# Mutations in a minibinder against DNA polymerase III subunit chi

The binder covers a patch of DNA polymerase III subunit chi from Alphaproteobacteria, where aromatic side chains lie among polar and acidic residues on helices and loops. All structures and outcomes here are computed rather than measured, with each design judged at its modelled interface.

Target sequence: MSKKLPEIFFYKLKNTSSELFLINLIEKSINNNWNSVVLTDNIERMEEINDLLWTYNETSFLPHGSQNDKNREHHKIYLTCEEENPNKSNIIFSIDGILINNMKYWERCVYIFNEQNLKIVDQFELYKNQINLSDYSLKSFEQDINSKWINSN

Starting binder, 63 residues: MTAQQLLNLIKRARAYALQSDDKPGFETGFAYIEEKYKSFEKNPEIREAFELLKETYKEVISQ

Modelled complex:
């Protein structure tokens, strides 16, 4: 039985909000019984995502915590500006073009970015070329003009 | 945040507290609501909803 490689997913968005797409993926991860970490560039960005998680859906209550909250080990969804895993998460999300330093640690690393940010697009294309495919399972997805997902690898 | 968004969040938080054993999740949401409530203290509907939420908090957290 072969060991499963850590996964690295790249989602290049076309006409979709990065934040709303992130939330959809977080919900899917919870439904798969995965705890998650969301890595943001700074505290201000972390607080923007925090507010959105509390308010995005008027019919759901999605409990989560950040590095500003108590009970870090309890939260199924944890927001942070530092690469840490206090809540035993399987998956880490990067939404602001931040590179995850220790990708082998996570069962899955997810990079979410907008195609209009050409600097981040170029950064990730170079980064993907440096990833050793014997160590990682890499998948790249991009949206077509109708916002349908296509596998670009 | 709008007044309607906060009112809906208060109602959802209370429903969650009554349906779930997730005390730390409820506490984190309550703390967020408590902070946002400061800007809406003079709204009678929100004040009434928040008073009910505080009663629920005492019941759930002190048990």
């Amino acid at each position: 039985m072969s060991k499963k490689l850590p996964e690295i997913f790249f989602y290049k968005l076309k006409n979709t909000s990065s934040e709303l797409f992130l939330i959809n993926l977080i919900e899917k991860s919870i439904n798969n019984n995965w705890n998650s970490v969301v890595l943001t560039d700074n505290i201000e960005r972390m607080e923007e995502i925090n507010d959105l998680l509390w308010t995005y859906n008027e019919t759901s209550f999605l409990p989560h915590g950040s590095q500003n909250d108590k009970n870090r080990e309890h939260h199924k969804i944890y927001l942070t500006c530092e690469e840490e895993n206090p809540n035993k998460s399987n998956i880490i999300f990067s939404i602001d073009g931040i590179l995850i330093n220790n990708m082998k640690y996570w069962e899955r690393c997810v990079y979410i970015f907008n195609e209009q940010n050409l600097k981040i697009v170029d950064q990730f294309e170079l980064y993907k070329n440096q990833i050793n495919l014997s160590d990682y399972s890499l998948k790249s997805f991009e949206q077509d003009i109708n916002s349908k997902w296509i596998n670009s690898n | 945040m709008t007044a309607q968004q906060l009112l809906n969040l208060i109602k959802r938080a209370r429903a969650y507290a009554l349906q779930s054993d997730d005390k730390p999740g409820f506490e984190t949401g309550f703390a967020y609501i408590e902070e946002k409530y400061k800007s809406f203290e003079k709204n009678p509907e929100i004040r009434e909803a928040f008073e009910l939420l505080k009663e629920t908090y005492k019941e759930v957290i002190s048990q």

The binder's first helix uses L9, R12, A13 and Y16 to cover the target's W54 and its loop from N57 to P63. In the second helix, P24 meets target H74, T28 meets D69 and H75, and Y32 meets D51 and W54. Binder D22, in the connecting loop, hydrogen bonds to H74. Each variant is made from the running best, initially this design, and compared with it.

## Y32E

If Y32E is tested, it should come out far behind the running best. The binder's tyrosine lies against target W54 and D51 and hydrogen bonds to the latter, whereas the glutamate variant has no reliable bound pose. Losing the ring and placing a negative charge beside D51 probably both contribute.

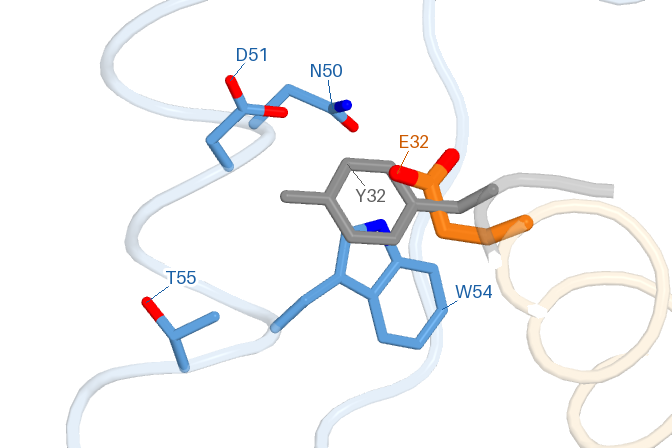
Y32E is shown near target D51 and W54, with the old side chain gray, the new one orange and target residues blue. Here and below, any dashes link polar atoms that lie close in one sampled model; only those that persist from model to model count as bonds in the text.

## R12W

Swapped into the running best, R12W leaves predicted binding about the same. The binder's arginine hydrogen bonds to the backbone of target W54, N57, E58 and S60. Tryptophan keeps only the E58 bond and rests against T59 and S60, where its broad ring may compensate. Arginine stays.

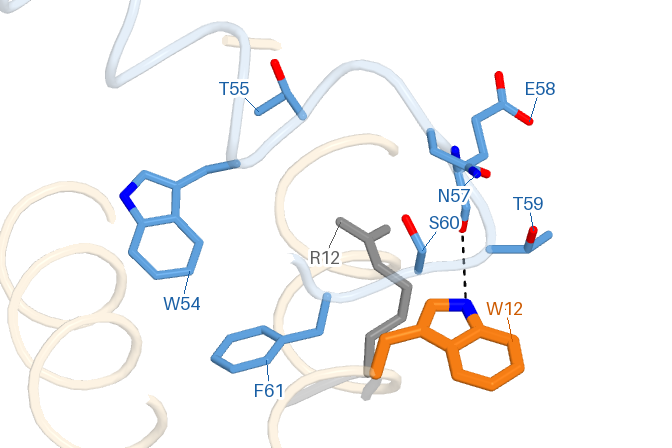
R12W is shown with target W54 and the loop from N57 to F61.

## G25D

Carrying G25D, the binder is predicted to bind far worse than the running best. This second-helix glycine only grazes target W54, F61, P63 and H74, and with aspartate the model cannot place the binder confidently. The close approach probably leaves no room for a charged side chain.

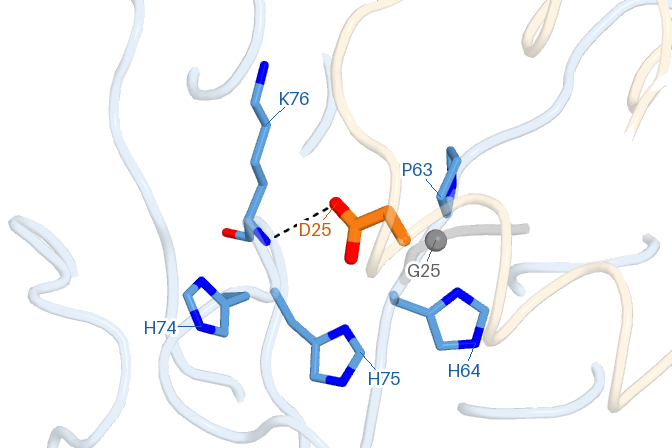
G25D is shown near target P63, H64, H74 and H75.

## Y32L

If Y32L is tested, it should fall far behind the running best. No dependable pose remains to replace the tyrosine's contacts with target D51 and W54. Leucine is uncharged, so repulsion cannot be the whole story at this position; the ring, the hydrogen bond or both appear to matter.

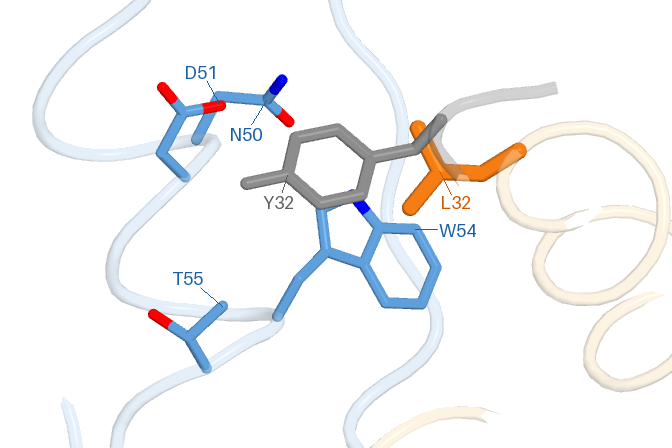
Y32L is shown beside target N50, D51, W54 and T55.

## Y16L

The Y16L change impairs predicted binding. The binder's tyrosine spans target F61 and P63, while leucine reaches only F61, and binder T28 also loses H75. A flat ring may suit the phenylalanine and proline surface better than a branched chain does.

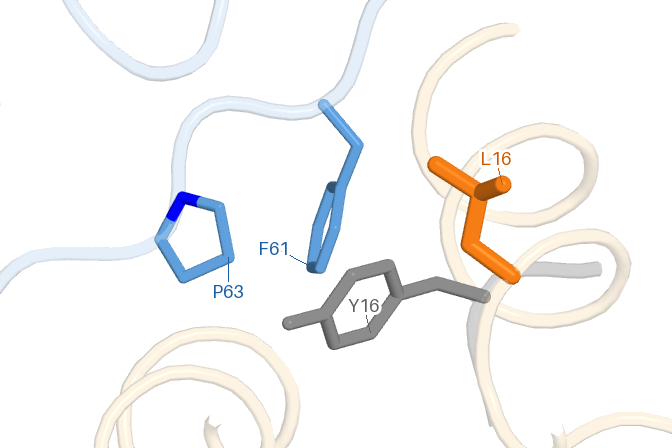
Y16L is shown with target F61 and P63.

## P24F

Carrying P24F, the binder is expected to bind better than the running best. Proline, early in the second helix, touches target H74 alone. Phenylalanine keeps that contact and extends to N71, plausibly burying more surface at this edge of the site. P24F is carried forward.

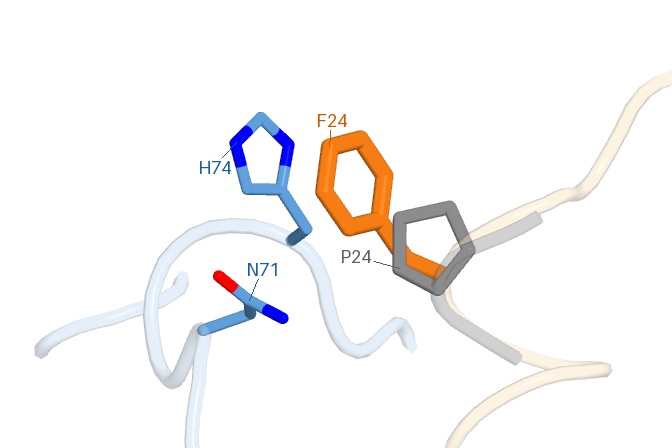
P24F is shown with target N71 and H74.

## D22G and F24L

If D22G and F24L are tested together, they should trail the running best by a wide margin. Binder D22 by now only brushes target P63, and glycine makes no lasting contact. Leucine keeps H74 but loses N71, while binder T28 gains a hydrogen bond to the H64 backbone. The lost ring or a more flexible loop could be responsible.

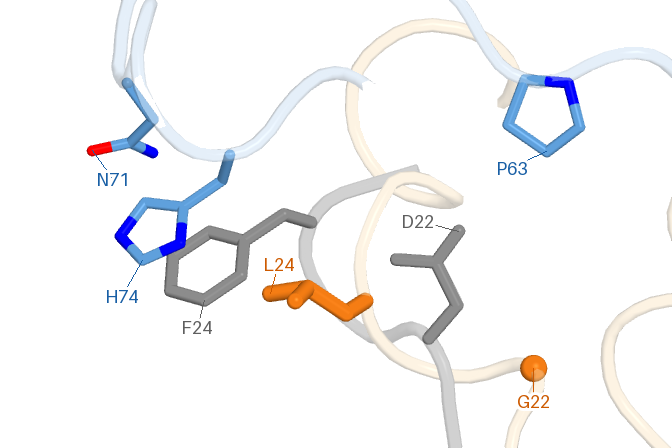
F24L and D22G are shown with target P63, N71 and H74.

## F24N and F26W

Introduced together, F24N and F26W weaken predicted binding. Asparagine retains target H74 but not N71. Next along the second helix, tryptophan gives up F26's faint contact with target F61, and binder T28 loses D69. The result fits a preference for a ring at position 24 but does not isolate it.

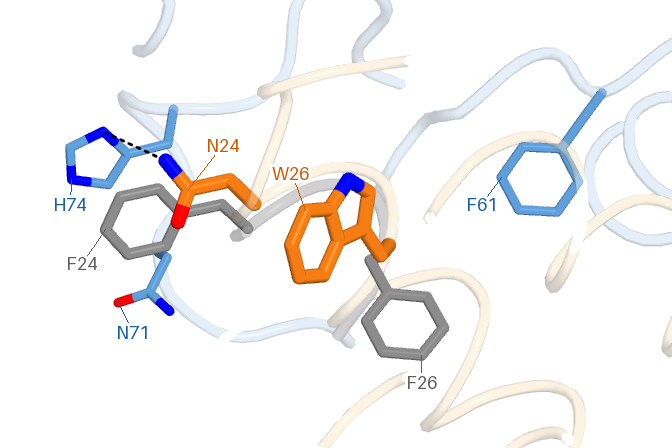
F24N and F26W are shown with target F61, N71 and H74.

## D22P

With D22P, the binder is predicted to bind worse than the running best. Only a marginal contact with target P63 disappears, which hardly explains the decline. Proline may instead constrain the loop that positions the binder's helices.

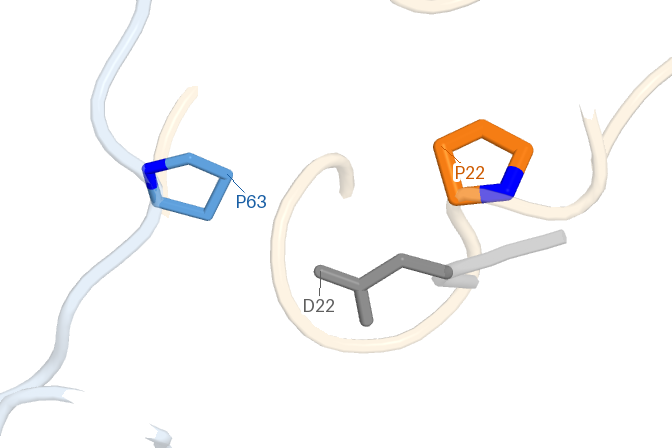
D22P is shown near target P63.

## T28R

If T28R is tested, it should come out behind the running best. Arginine preserves the threonine's contacts with target D69 and H75, reaches W54 and forms a salt bridge with D69. These gains do not explain the outcome, though confining a long, charged side chain here may cost more than it returns.

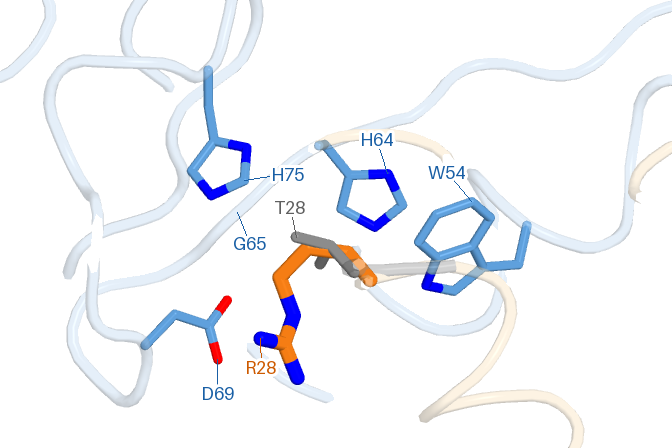
T28R is shown among target W54, D69 and H75.

## R12K

Swapped into the running best, R12K boosts predicted binding. In the current model, arginine hydrogen bonds to the backbone of target W54, N57 and S60 and lies along E58, T59 and S60. Lysine keeps all of this and also contacts F61. Its compact ammonium group may fit more easily among the backbone carbonyls. R12K is carried forward.

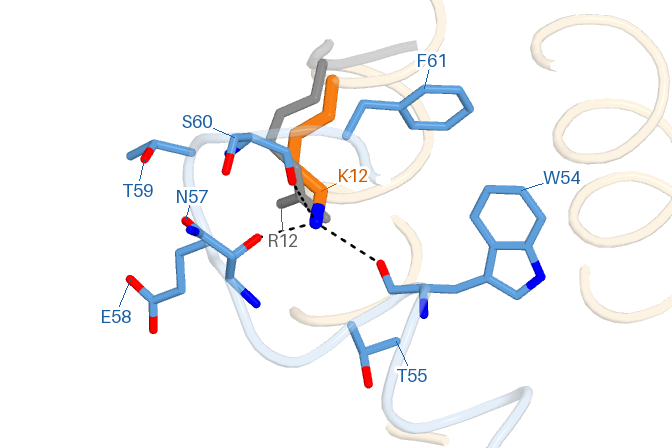
R12K is shown with target W54 and the loop from N57 to F61.

## Q5K

Carrying Q5K, the binder is expected to bind much like the running best. Both side chains merely skim target T55 from the first helix, and a new contact between binder M1 and T55 brings no evident benefit. The position appears peripheral, and glutamine stays.

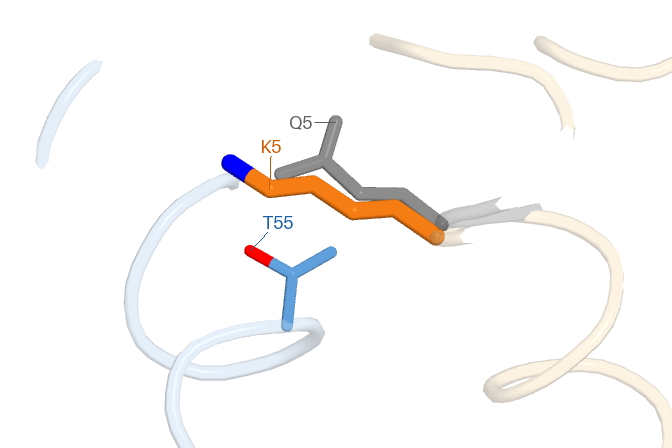
Q5K is shown near target T55.

## E35R and F50Y

If E35R and F50Y are tested together, they should come out ahead of the running best. In the second helix, arginine lightly touches target D69, where glutamate had no stable contact. Position 50, in the third helix, has no steady target contact either way. Elsewhere, binder Q5 settles against T55 and K36 forms a salt bridge with D51. A charge reversal could suit this acidic surface, but neither mutation can be credited alone. Both are carried forward.

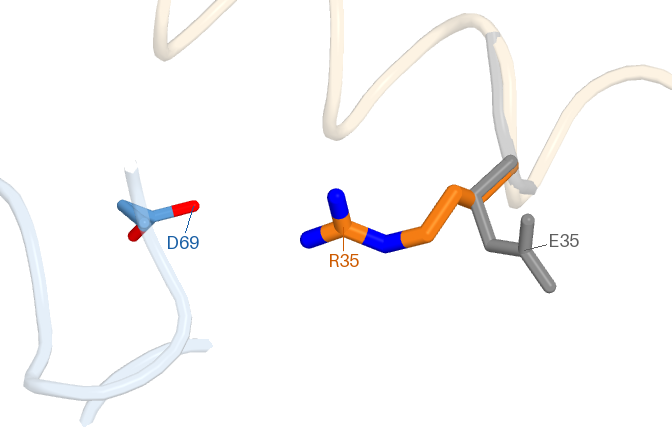
E35R is shown near target D69.

## Y16V and T28I

Together, Y16V and T28I sharply impair predicted binding. Valine keeps target F61 but misses P63, and isoleucine retains H75 while exchanging D69 for W54. Binder F24 gains H75 and K12 loses F61. The decline agrees with Y16L, although T28I may share responsibility.

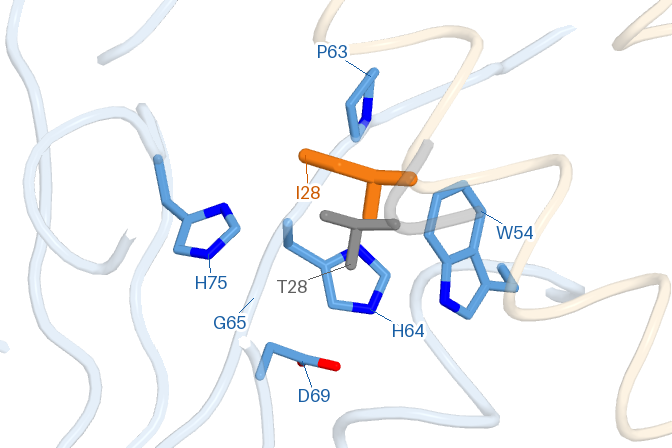
T28I is shown among target W54, D69 and H75.

## Y32H

Carrying Y32H, the binder is predicted to bind about as well as the running best. Histidine preserves the hydrogen bond to target D51 and the packing against D51 and W54, and adds N50. Binder M1 gains D51 and T55, F24 gains H75, and K12 loses F61. Unlike glutamate or leucine, histidine offers both a ring and a hydrogen-bond donor, which likely explains its tolerance. Tyrosine stays.

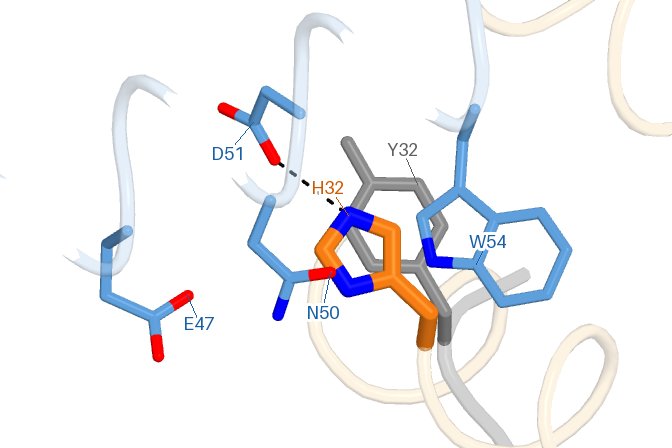
Y32H is shown with target N50, D51 and W54.

## Y16T

If Y16T is tested, it should land far behind the running best. Threonine touches target F61 but not P63. Binder D22 picks up P63 and K76, and F26 picks up F61, but the Q5 contact with T55, the T28 contact with H75 and the K36 salt bridge are lost. These scattered changes suggest that the large ring helps seat the whole binder.

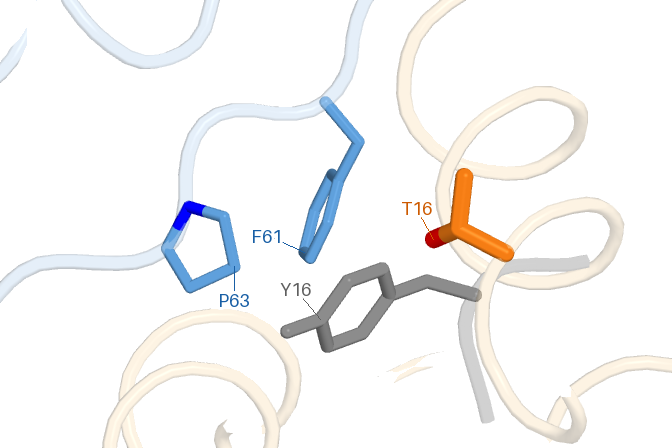
Y16T is shown with target F61 and P63.

## Y16L and K36R

Combined, Y16L and K36R greatly weaken predicted binding. Leucine this time contacts both target F61 and P63, and arginine keeps the salt bridge with D51. Binder D22 gains K76, T28 trades H75 for W54, and Q5 loses T55. Simply reaching P63 thus seems insufficient. Y16L is also unfavorable alone, but on an earlier design, so the share due to K36R is uncertain.

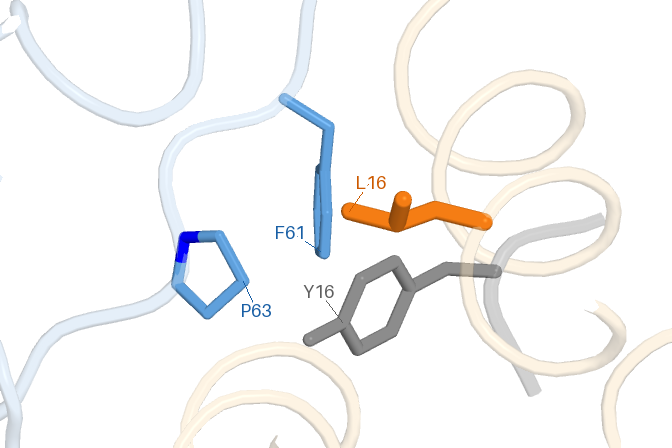
Y16L is shown with target F61 and P63.

## The final design

The best design overall carries R12K, P24F, E35R and F50Y. It is predicted to bind far better than the starting binder, with a confidently modelled interface.

Final binder: MTAQQLLNLIKKARAYALQSDDKFGFETGFAYIERKYKSFEKNPEIREAYELLKETYKEVISQ

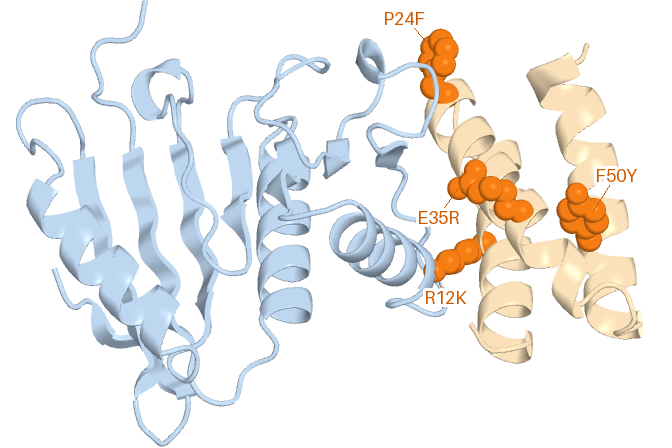
The final complex is shown with the target pale blue, the binder pale orange and the side chains that differ from the start as orange spheres.

## What the target wants from a binder

The predictions favor aromatic side chains at binder positions 16, 24 and 32: tyrosine across target F61 and P63, phenylalanine against N71 and H74, and a hydrogen-bonding ring, tyrosine or histidine, at D51 and W54. At position 12 they favor lysine, which engages the backbone of W54, N57 and S60, over arginine, itself about level with tryptophan.

Binder L9 and A13, never varied, supply nonpolar contact with target F61, and L9 also with W54. Threonine suits position 28 beside D69 and H75. Positive charge at positions 35 and 36, near D69 and D51, accompanies the best design, although its separate contribution is unresolved.

The predictions argue against smaller, nonaromatic residues at 16, glutamate or leucine at 32, aspartate in place of G25, and proline at 22. They also disfavor arginine at 28, where even an added salt bridge comes with weaker modelled binding.